Q: The target is the flagellar protein FlgN from an Opitutae bacterium: MTKHSIDFSYFLESLETFESLLHAETQAIAAKHLDTIEEIIDRKDEGLRLLLHSKGKLGNHGEEASMANEMVEQVLDLQEKNAESFRRLFDRQFKLNRGEDTEEKPREKKMRRAYLKSSQENLPRFDS

The starting antibody Fv, numbered sequentially along each chain, is: VH: QVQLVQSGAEVQKPGASVKVSCKASGYTFTFSAINWVRQATGQGLEWMGWMKPKWGLSGYAQKFQGRVTLTRNTSISTAYMELTSLRSEDTAVYYCATRVNPFGPFSGGFDYWGQGTLVTVSS VL: DIQLTQSPSSLSASVGDSVTITCRASQGIDKQLAWYQQRPGKVPEVLIYAADNLQSGVPSRFSGSGSGTDFTLTISSLQPEDVATYYCQKEMYPDHTFGQGTRLEIK

The predicted pose of the binder on its target:
């Protein structure tokens, strides 16, 4: 029978929450809902902090730590895919704005910078 | 629209097993745990366990450890609950439930419930 | 194991009344508590999550409060459709234990 430690249970809860945010982000990027993307950026920062904290409590050895490493890797892959989709959204928007009035608006520039900064702060990769 | 649709009512004898299915639609099946809850007639809700479809991991309430198995088939977005060594006190309505809200706190209640499956155990 | 004890087990009130149901956890669970309504013949529905957050689509006459071990669900201006059994639930992994329920009737 599989009985999970308390630390692994907290990790799974943190992982589920963060994954849910990433999936909402995928939808918001596809729908070009910029206000929703901005809200998700803020929630992702808190979610990531809690995920790293809970993963850290598991350490790097044992079956639970090994499974958690694989789970984090898949989450990082989803985050990378979302980051690429987000970059394409803003790159396309910038090209569309290249008429007479082509400069990126201040709010859009701020959001792009915040999002790209968040994407560049990678989760630690762990050995399995 | 999120839906959880369960298999139909079952009648079983003591000592037999039962397997209830729960088909999910309207969200990505692998993104949220499926929980199983039962309710005997006129009684309260009793949580049985969770199953995370993406990972195939399950956890069980201590009362059910060893008798319940939670599984899934991701290709058809379906979760299963199998209960063995049935007794008359296992007569209950069995629900599947999930949490899909991405903007809630790190924990939250079960947003969506299946319609329930009556399992009757009688000699 | 963390146990949840609801009080009262049942109550009867009139339309327009304000009622309060309590839930006590045997150990602290911060704000990781949900409240559910189960109308007769229906599946349970979440009303409140994280102790005091109203679920989308739930009337504002429902509210929750509490932290740690003592939690309350309040229904202000009771309506006929509020006839139900109400449950608290621990939201925290590994176990999602329910309280025993509180049956509400309308006079």
């Amino acid at each position: 029978m599989t009985k999970h430690s308390i630390d692994f249970s907290y990790f799974l809860e943190s992982l589920e929450t963060f994954e849910s945010l990433l999936h909402a982000e995928t939808q918001a990027i596809a729908a070009k809902h910029l206000d929703t993307i901005e809200e998700i950026i803020d929630r992702k920062d808190e979610g990531l902090r809690l995920l790293l904290h809970s993963k850290g409590k598991l350490g790097n050895h044992g079956e639970e730590a090994s499974m958690a490493n694989e789970m984090v890797e898949q989450v990082l892959d989803l985050q990378e895919k979302n980051a690429e989709s987000f970059r394409r959204l803003f790159d396309r928007q910038f090209k569309l704005n290249r008429g007479e009035d082509t400069e990126e608006k201040p709010r859009e520039k701020k959001m792009r910078r915040a999002y790209l900064k968040s994407s560049q702060e990678n989760l630690p990769r762990f050995d399995s | 629209q999120v839906q959880l649709v369960q298999s139909g009512a079952e009648v079983q004898k003591p000592g037999a097993s039962v397997k209830v299915s729960c088909k999910a639609s309207g969200y990505t099946f692998t993104f949220s745990a499926i929980n199983w809850v039962r309710q005997a007639t006129g009684q309260g809700l009793e949580w049985m366990g969770w199953m995370k479809p993406k990972w195939g991991l399950s956890g069980y309430a201590q009362k059910f450890q060893g008798r319940v198995t939670l599984t899934r088939n991701t290709s058809i977005s379906t979760a299963y609950m199998e209960l063995t060594s049935l007794r008359s006190e296992d007569t209950a309505v069995y629900y599947c439930a999930t949490r899909v809200n991405p903007f809630g706190p790190f924990s939250g209640g079960f947003d969506y419930w299946g319609q329930g499956t009556l399992v009757t155990v009688s000699s | 194991d963390i146990q949840l004890t609801q009080s009262p087990s049942s109550l009867s009130a009139s339309v327009g009344d304000s009622v309060t149901i309590t839930c006590r956890a045997s150990q602290g669970i911060d704000k990781q508590l949900a409240w559910y309504q189960q109308r007769p013949g229906k599946v349970p529905e979440v009303l409140i999550y994280a102790a005091d957050n109203l679920q989308s689509g739930v009337p504002s006459r429902f509210s929750g409060s509490g932290s740690g071990t003592d939690f309350t669900l309040t229904i202000s201006s009771l309506q006929p459709e509020d006839v139900a059994t109400y449950y608290c639930q621990k939201e925290m992994y590994p176990d999602h234990t329910f309280g025993q329920g509180t049956r509400l009737e309308i006079k």

Where do they meet?

A: On a mostly helical surface, where FlgN's hydrophobic Phe8, Leu12, Met67 and Met71 lie alongside acidic Glu13, Glu16 and Glu19, with His23 further along. All structures and binding effects here are computed predictions, not laboratory measurements.

Q: What comes of heavy-chain Trp50→Tyr with Trp55→Leu?

A: The pair is predicted to weaken binding greatly. In CDR-H2, Trp50 rests against FlgN's His4 and Leu12, and Trp55 against its Leu15, Met71 and Gln74. Shrinking both may remove too much hydrophobic surface, but the variant cannot be placed reliably.

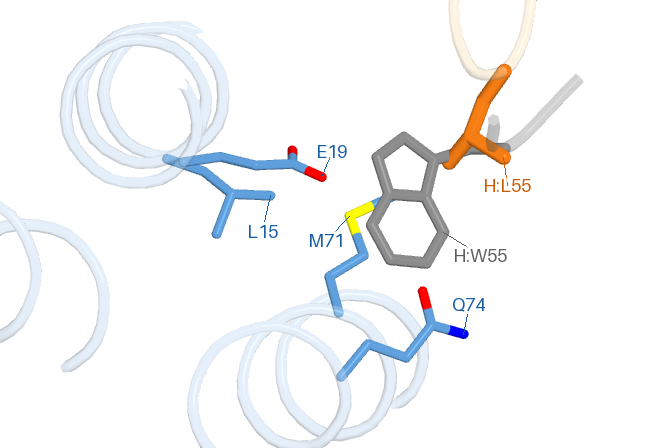
Heavy-chain Trp55→Leu, old side chain gray and new orange, with FlgN's Leu15, Glu19, Met71 and Gln74 in blue. Dashes in these pictures mark polar contacts in a single prediction; the text follows the consensus of the predictions, so the two can differ.

Q: And heavy-chain Pro102→Leu with light-chain Tyr93→Glu?

A: Predicted binding is about unchanged, so the start remains the running best. Pro102 sits against target Ser20 and Ala24, while leucine only grazes that helix. Glu93 trades tyrosine's packing and hydrogen bonds for a negative charge near target Glu13 and Glu16. A new salt bridge from heavy-chain Arg99 to that Glu13 may compensate.

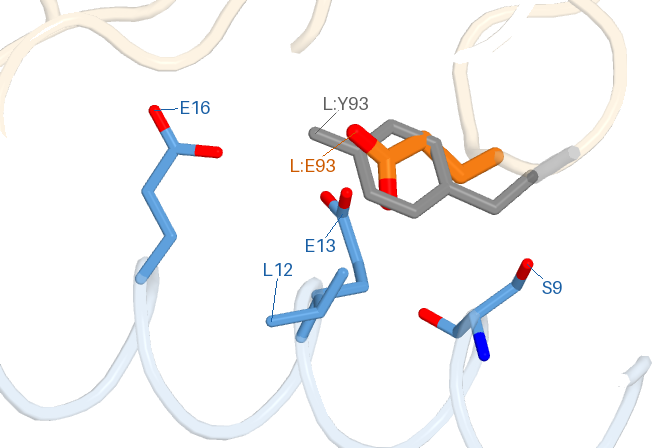
Light-chain Tyr93→Glu beside FlgN's Ser9, Leu12, Glu13 and Glu16.

Q: What about heavy-chain Phe31→Ser and Leu57→Phe?

A: The calculation disfavors them. Phe31 originally touches target His23, and Leu57 fits against target Phe8, Leu12 and Met67. Losing one ring or crowding in another could hurt, though there is no dependable pose to check.

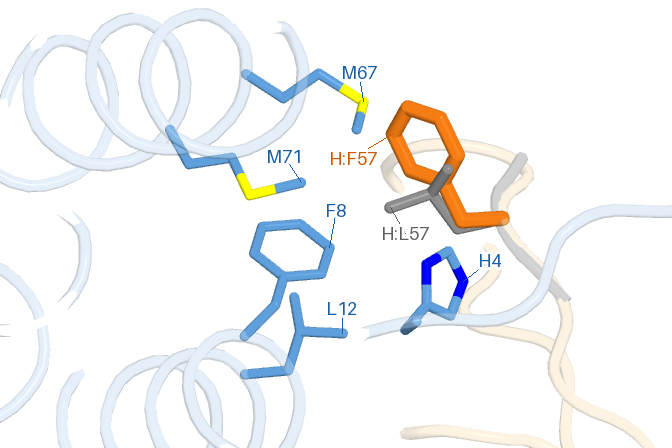
Heavy-chain Leu57→Phe, overlaid on the earlier pose, near FlgN's Phe8, Leu12 and Met67.

Q: How do heavy-chain Ser58→Gln and Pro105→Val fare?

A: They are predicted to strengthen binding, and both enter the running best. Position 58 keeps its backbone hydrogen bond to target His4, and position 105 still just brushes target Thr17, so the contacts leave the gain unexplained.

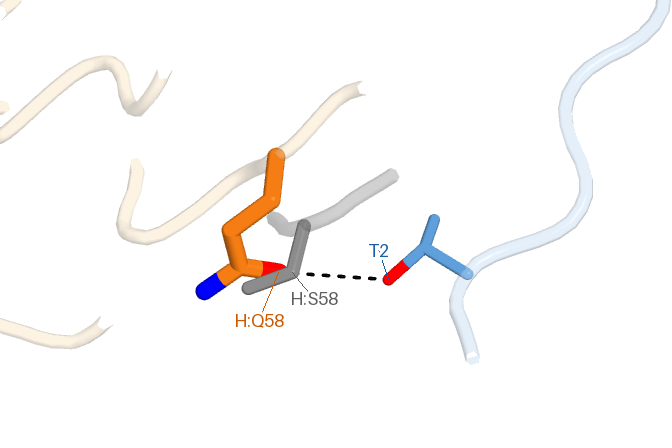
Heavy-chain Ser58→Gln near FlgN's Thr2.

Q: The next step pairs heavy-chain Phe31→Glu with light-chain Tyr93→Ile. What happens?

A: This variant is predicted to bind worse. Glu31 stays against target His23 and adds a hydrogen bond, while Ile93 retains packing with target Ser9 and Glu13. However, heavy-chain Phe106 loses that Glu13. This loss, or replacing two broad aromatic rings, may outweigh the new bond.

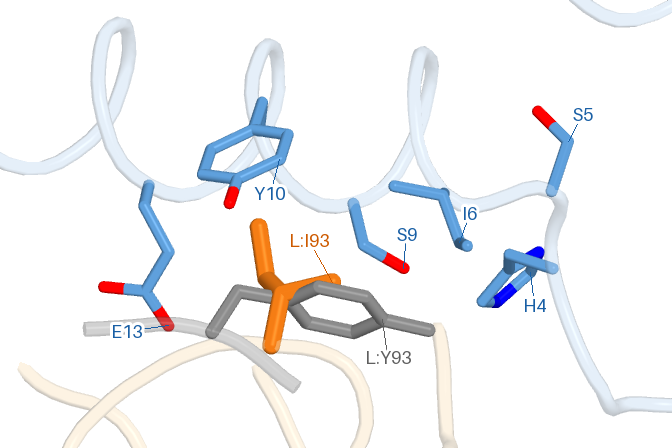
Light-chain Tyr93→Ile with FlgN's Ser9, Tyr10 and Glu13.

Q: And Met92→Gly with His96→Phe, both light-chain mutations?

A: The calculation favors them, and they carry forward. Position 92 gives up packing against target Tyr10, and neither residue at 96 has a consistent target contact. Heavy-chain Lys52 and Phe106 lose packing with target Leu12 and Glu13 respectively, but heavy-chain Arg99 gains a salt bridge to that Glu13. The benefit may be indirect, through repositioned loops.

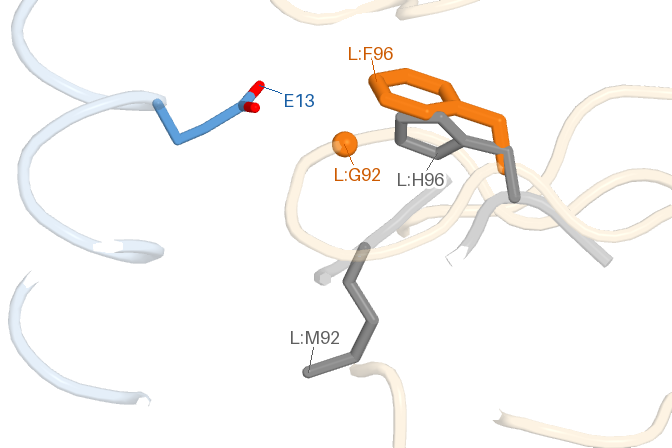
Light-chain Met92→Gly and His96→Phe near FlgN's Glu13, with the old binder overlaid on the new pose.

Q: What of heavy-chain Phe31→Tyr with light-chain Gly92→Ser?

A: Modelled binding stays about level, and neither is kept. Tyrosine meets target His23 as phenylalanine does, consistent with one aromatic ring standing in for another. Ser92 sits more snugly against target Glu13, without evident benefit.

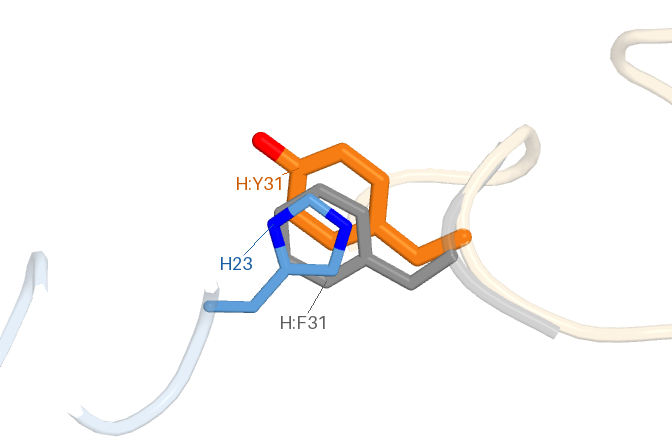
Heavy-chain Phe31→Tyr beside FlgN's His23.

Q: What happens with heavy-chain Lys52→Arg and Trp55→Leu?

A: The design is predicted to bind better and becomes the running best. The salt bridge from position 52 moves from target Glu16 to Glu19. Leu55 meets target Met67 and Met71, where tryptophan meets only the latter; a branched aliphatic group may nestle well among flexible methionines. Heavy-chain Leu57 loses target Leu12, but heavy-chain Thr30 gains a hydrogen bond to target Gln74, and neighboring Phe31 gains packing with target Glu19 and Gln74.

Leu55 also appears in the first step, which casts suspicion on Trp50→Tyr there, although the backgrounds differ.

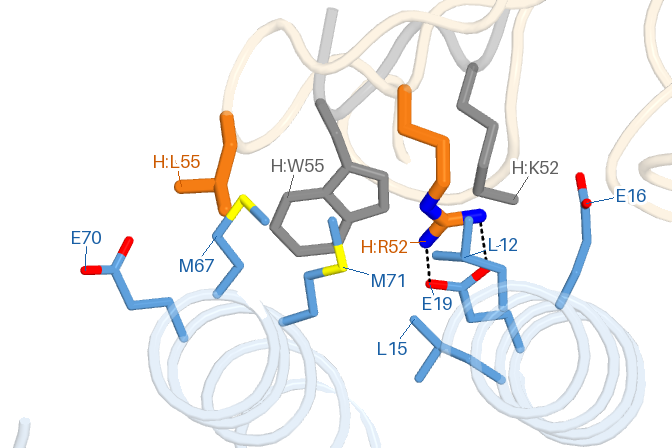
Heavy-chain Lys52→Arg and Trp55→Leu with FlgN's Glu16, Glu19, Met67 and Met71.

Q: How about heavy-chain Thr28→Tyr and Phe31→Asn?

A: By the model, this variant is far less likely to bind. Phe31 now spans target Glu19, His23, Gln74, Val75 and Leu78. Asparagine keeps only His23, albeit with a hydrogen bond, and Tyr28 merely skims that histidine where threonine packs against it. Heavy-chain Thr30 and Ser32 also lose their hydrogen bonds to FlgN, suggesting that CDR-H1 as a whole loosens.

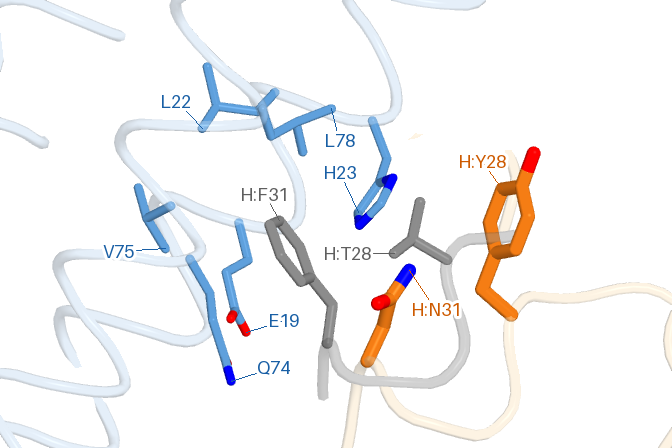
Heavy-chain Thr28→Tyr and Phe31→Asn near FlgN's Glu19, His23, Gln74, Val75 and Leu78.

Q: And heavy-chain Leu57→Val with Asn101→Ser?

A: The calculation sees little difference, so the running best stands. The shorter valine scarcely reaches target Phe8, Met67 and Met71, while position 101 remains peripheral, near target Ser20. Close packing at 57 seems dispensable here.

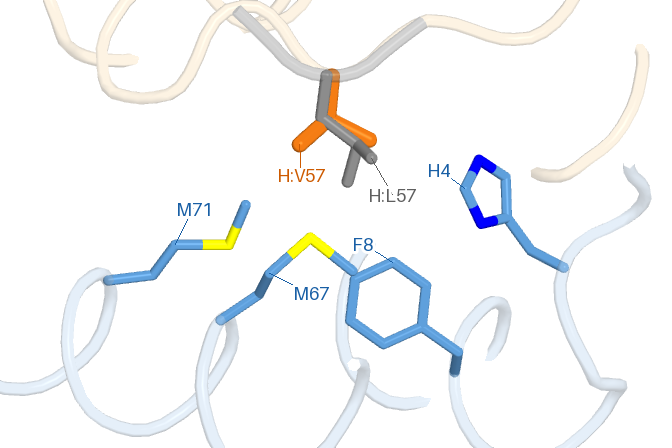
Heavy-chain Leu57→Val with FlgN's His4, Phe8, Met67 and Met71.

Q: What follows from heavy-chain Tyr27→Lys and light-chain Pro94→Met?

A: They are predicted to weaken binding sharply. Beforehand, Tyr27 only grazes target His23, and Pro94 lies against target Ser9. Either might support its loop's shape, but without a trustworthy pose for the variant, that is conjecture.

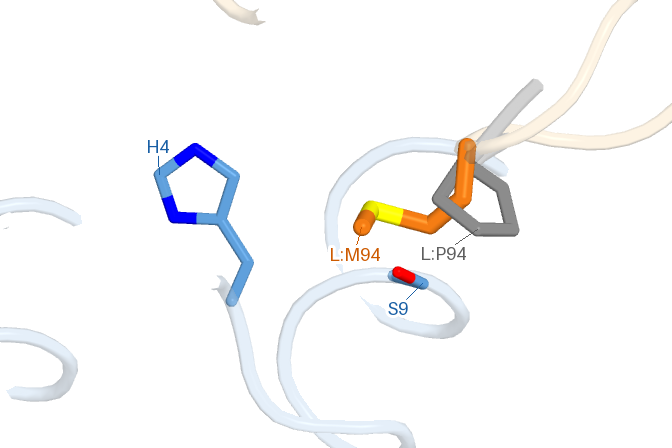
Light-chain Pro94→Met, overlaid on the earlier pose, near FlgN's His4 and Ser9.

Q: What about heavy-chain Ser32→Tyr with Phe103→Val?

A: This step is strongly disfavored by the calculation. Ser32 tucks against target Glu16 and makes a backbone hydrogen bond to target Glu19; tyrosine instead meets FlgN's Ser20 and His23. Val103 loses the ring's contact with target Gln27. Heavy-chain Thr30 and Phe31 both lose target Gln74, and Phe31 also leaves His23, so the extra bulk may displace CDR-H1.

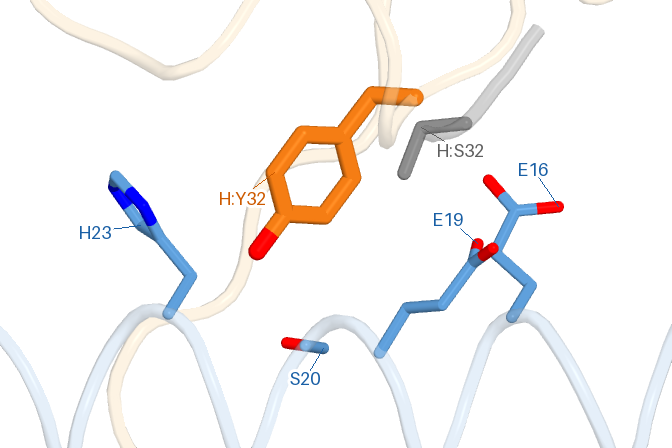
Heavy-chain Ser32→Tyr beside FlgN's Glu16, Glu19, Ser20 and His23.

Q: And heavy-chain Ser32→Asp with Trp50→His?

A: That design is predicted to bind far worse, and its placement is uncertain. Aspartate would bring negative charge beside target Glu16 and Glu19, while histidine would offer target His4 and Leu12 less surface than tryptophan does. Either could contribute.

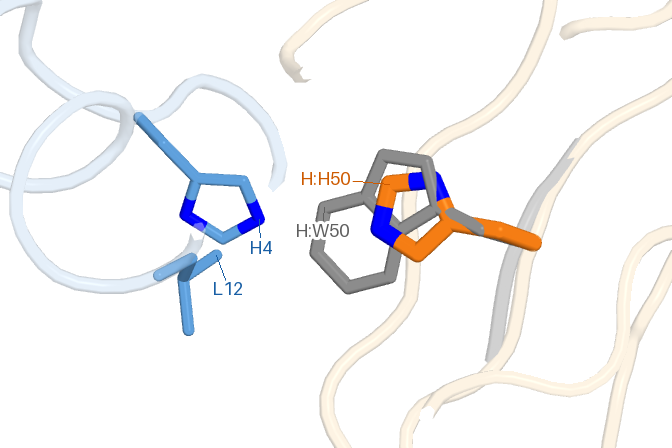
Heavy-chain Trp50→His, overlaid on the earlier pose, with FlgN's His4 and Leu12.

Q: How do heavy-chain Phe31→His and Pro102→Leu do?

A: The model makes binding much less likely. His31 touches and hydrogen-bonds to target His23 but abandons the rest of phenylalanine's patch, and Leu102 loses proline's packing against that same His23. Heavy-chain Thr30 and Ser32 again lose their hydrogen bonds. Gains elsewhere, including heavy-chain Leu57 against target Leu12, apparently cannot compensate.

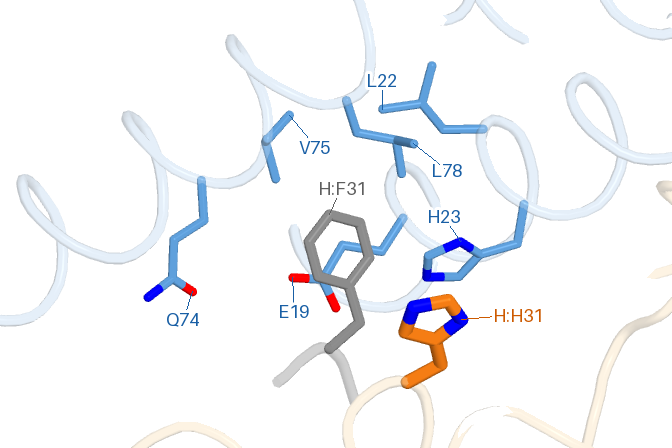
Heavy-chain Phe31→His near FlgN's Glu19, His23, Gln74, Val75 and Leu78.

Q: Which design is best overall?

A: The one carrying heavy-chain Lys52→Arg, Trp55→Leu, Ser58→Gln and Pro105→Val, plus light-chain Met92→Gly and His96→Phe. It is predicted to bind far better than the start, with a confidently modelled interface.

Its sequence is: VH: QVQLVQSGAEVQKPGASVKVSCKASGYTFTFSAINWVRQATGQGLEWMGWMRPKLGLQGYAQKFQGRVTLTRNTSISTAYMELTSLRSEDTAVYYCATRVNPFGVFSGGFDYWGQGTLVTVSS VL: DIQLTQSPSSLSASVGDSVTITCRASQGIDKQLAWYQQRPGKVPEVLIYAADNLQSGVPSRFSGSGSGTDFTLTISSLQPEDVATYYCQKEGYPDFTFGQGTRLEIK

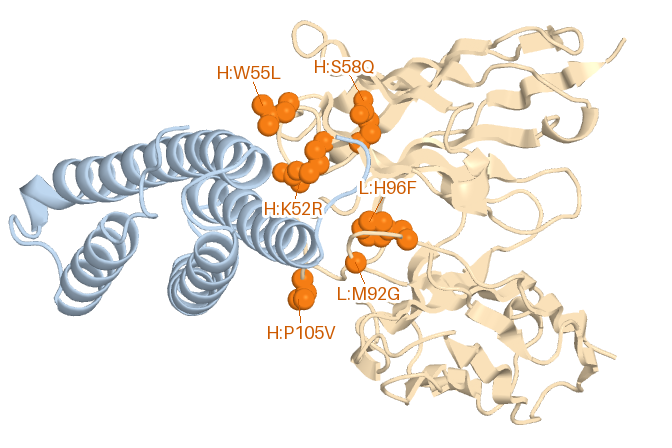
The final complex, with FlgN pale blue, the antibody pale orange and side chains that differ from the start as orange spheres.

Q: So what does this target want from a binder?

A: Every step pairs two mutations, so individual preferences are inferences. The predictions favor positive charge facing FlgN's acidic stripe: heavy-chain Arg52 for its Glu19, and heavy-chain Arg99 for its Glu13 and Glu16. They also favor hydrophobic cover on either side. Heavy-chain Phe31 spans target His23, Val75 and Leu78, heavy-chain Trp50 covers target His4 and Leu12, and aliphatic heavy-chain residues 55 and 57 face the target's methionines.

They favor keeping heavy-chain Ser32 small and uncharged, and retaining heavy-chain Tyr27 and light-chain Pro94. The changes to avoid, by the model, are smaller rings at heavy-chain 50, bulk or negative charge at 32, and smaller polar residues at 31, even when these add a hydrogen bond.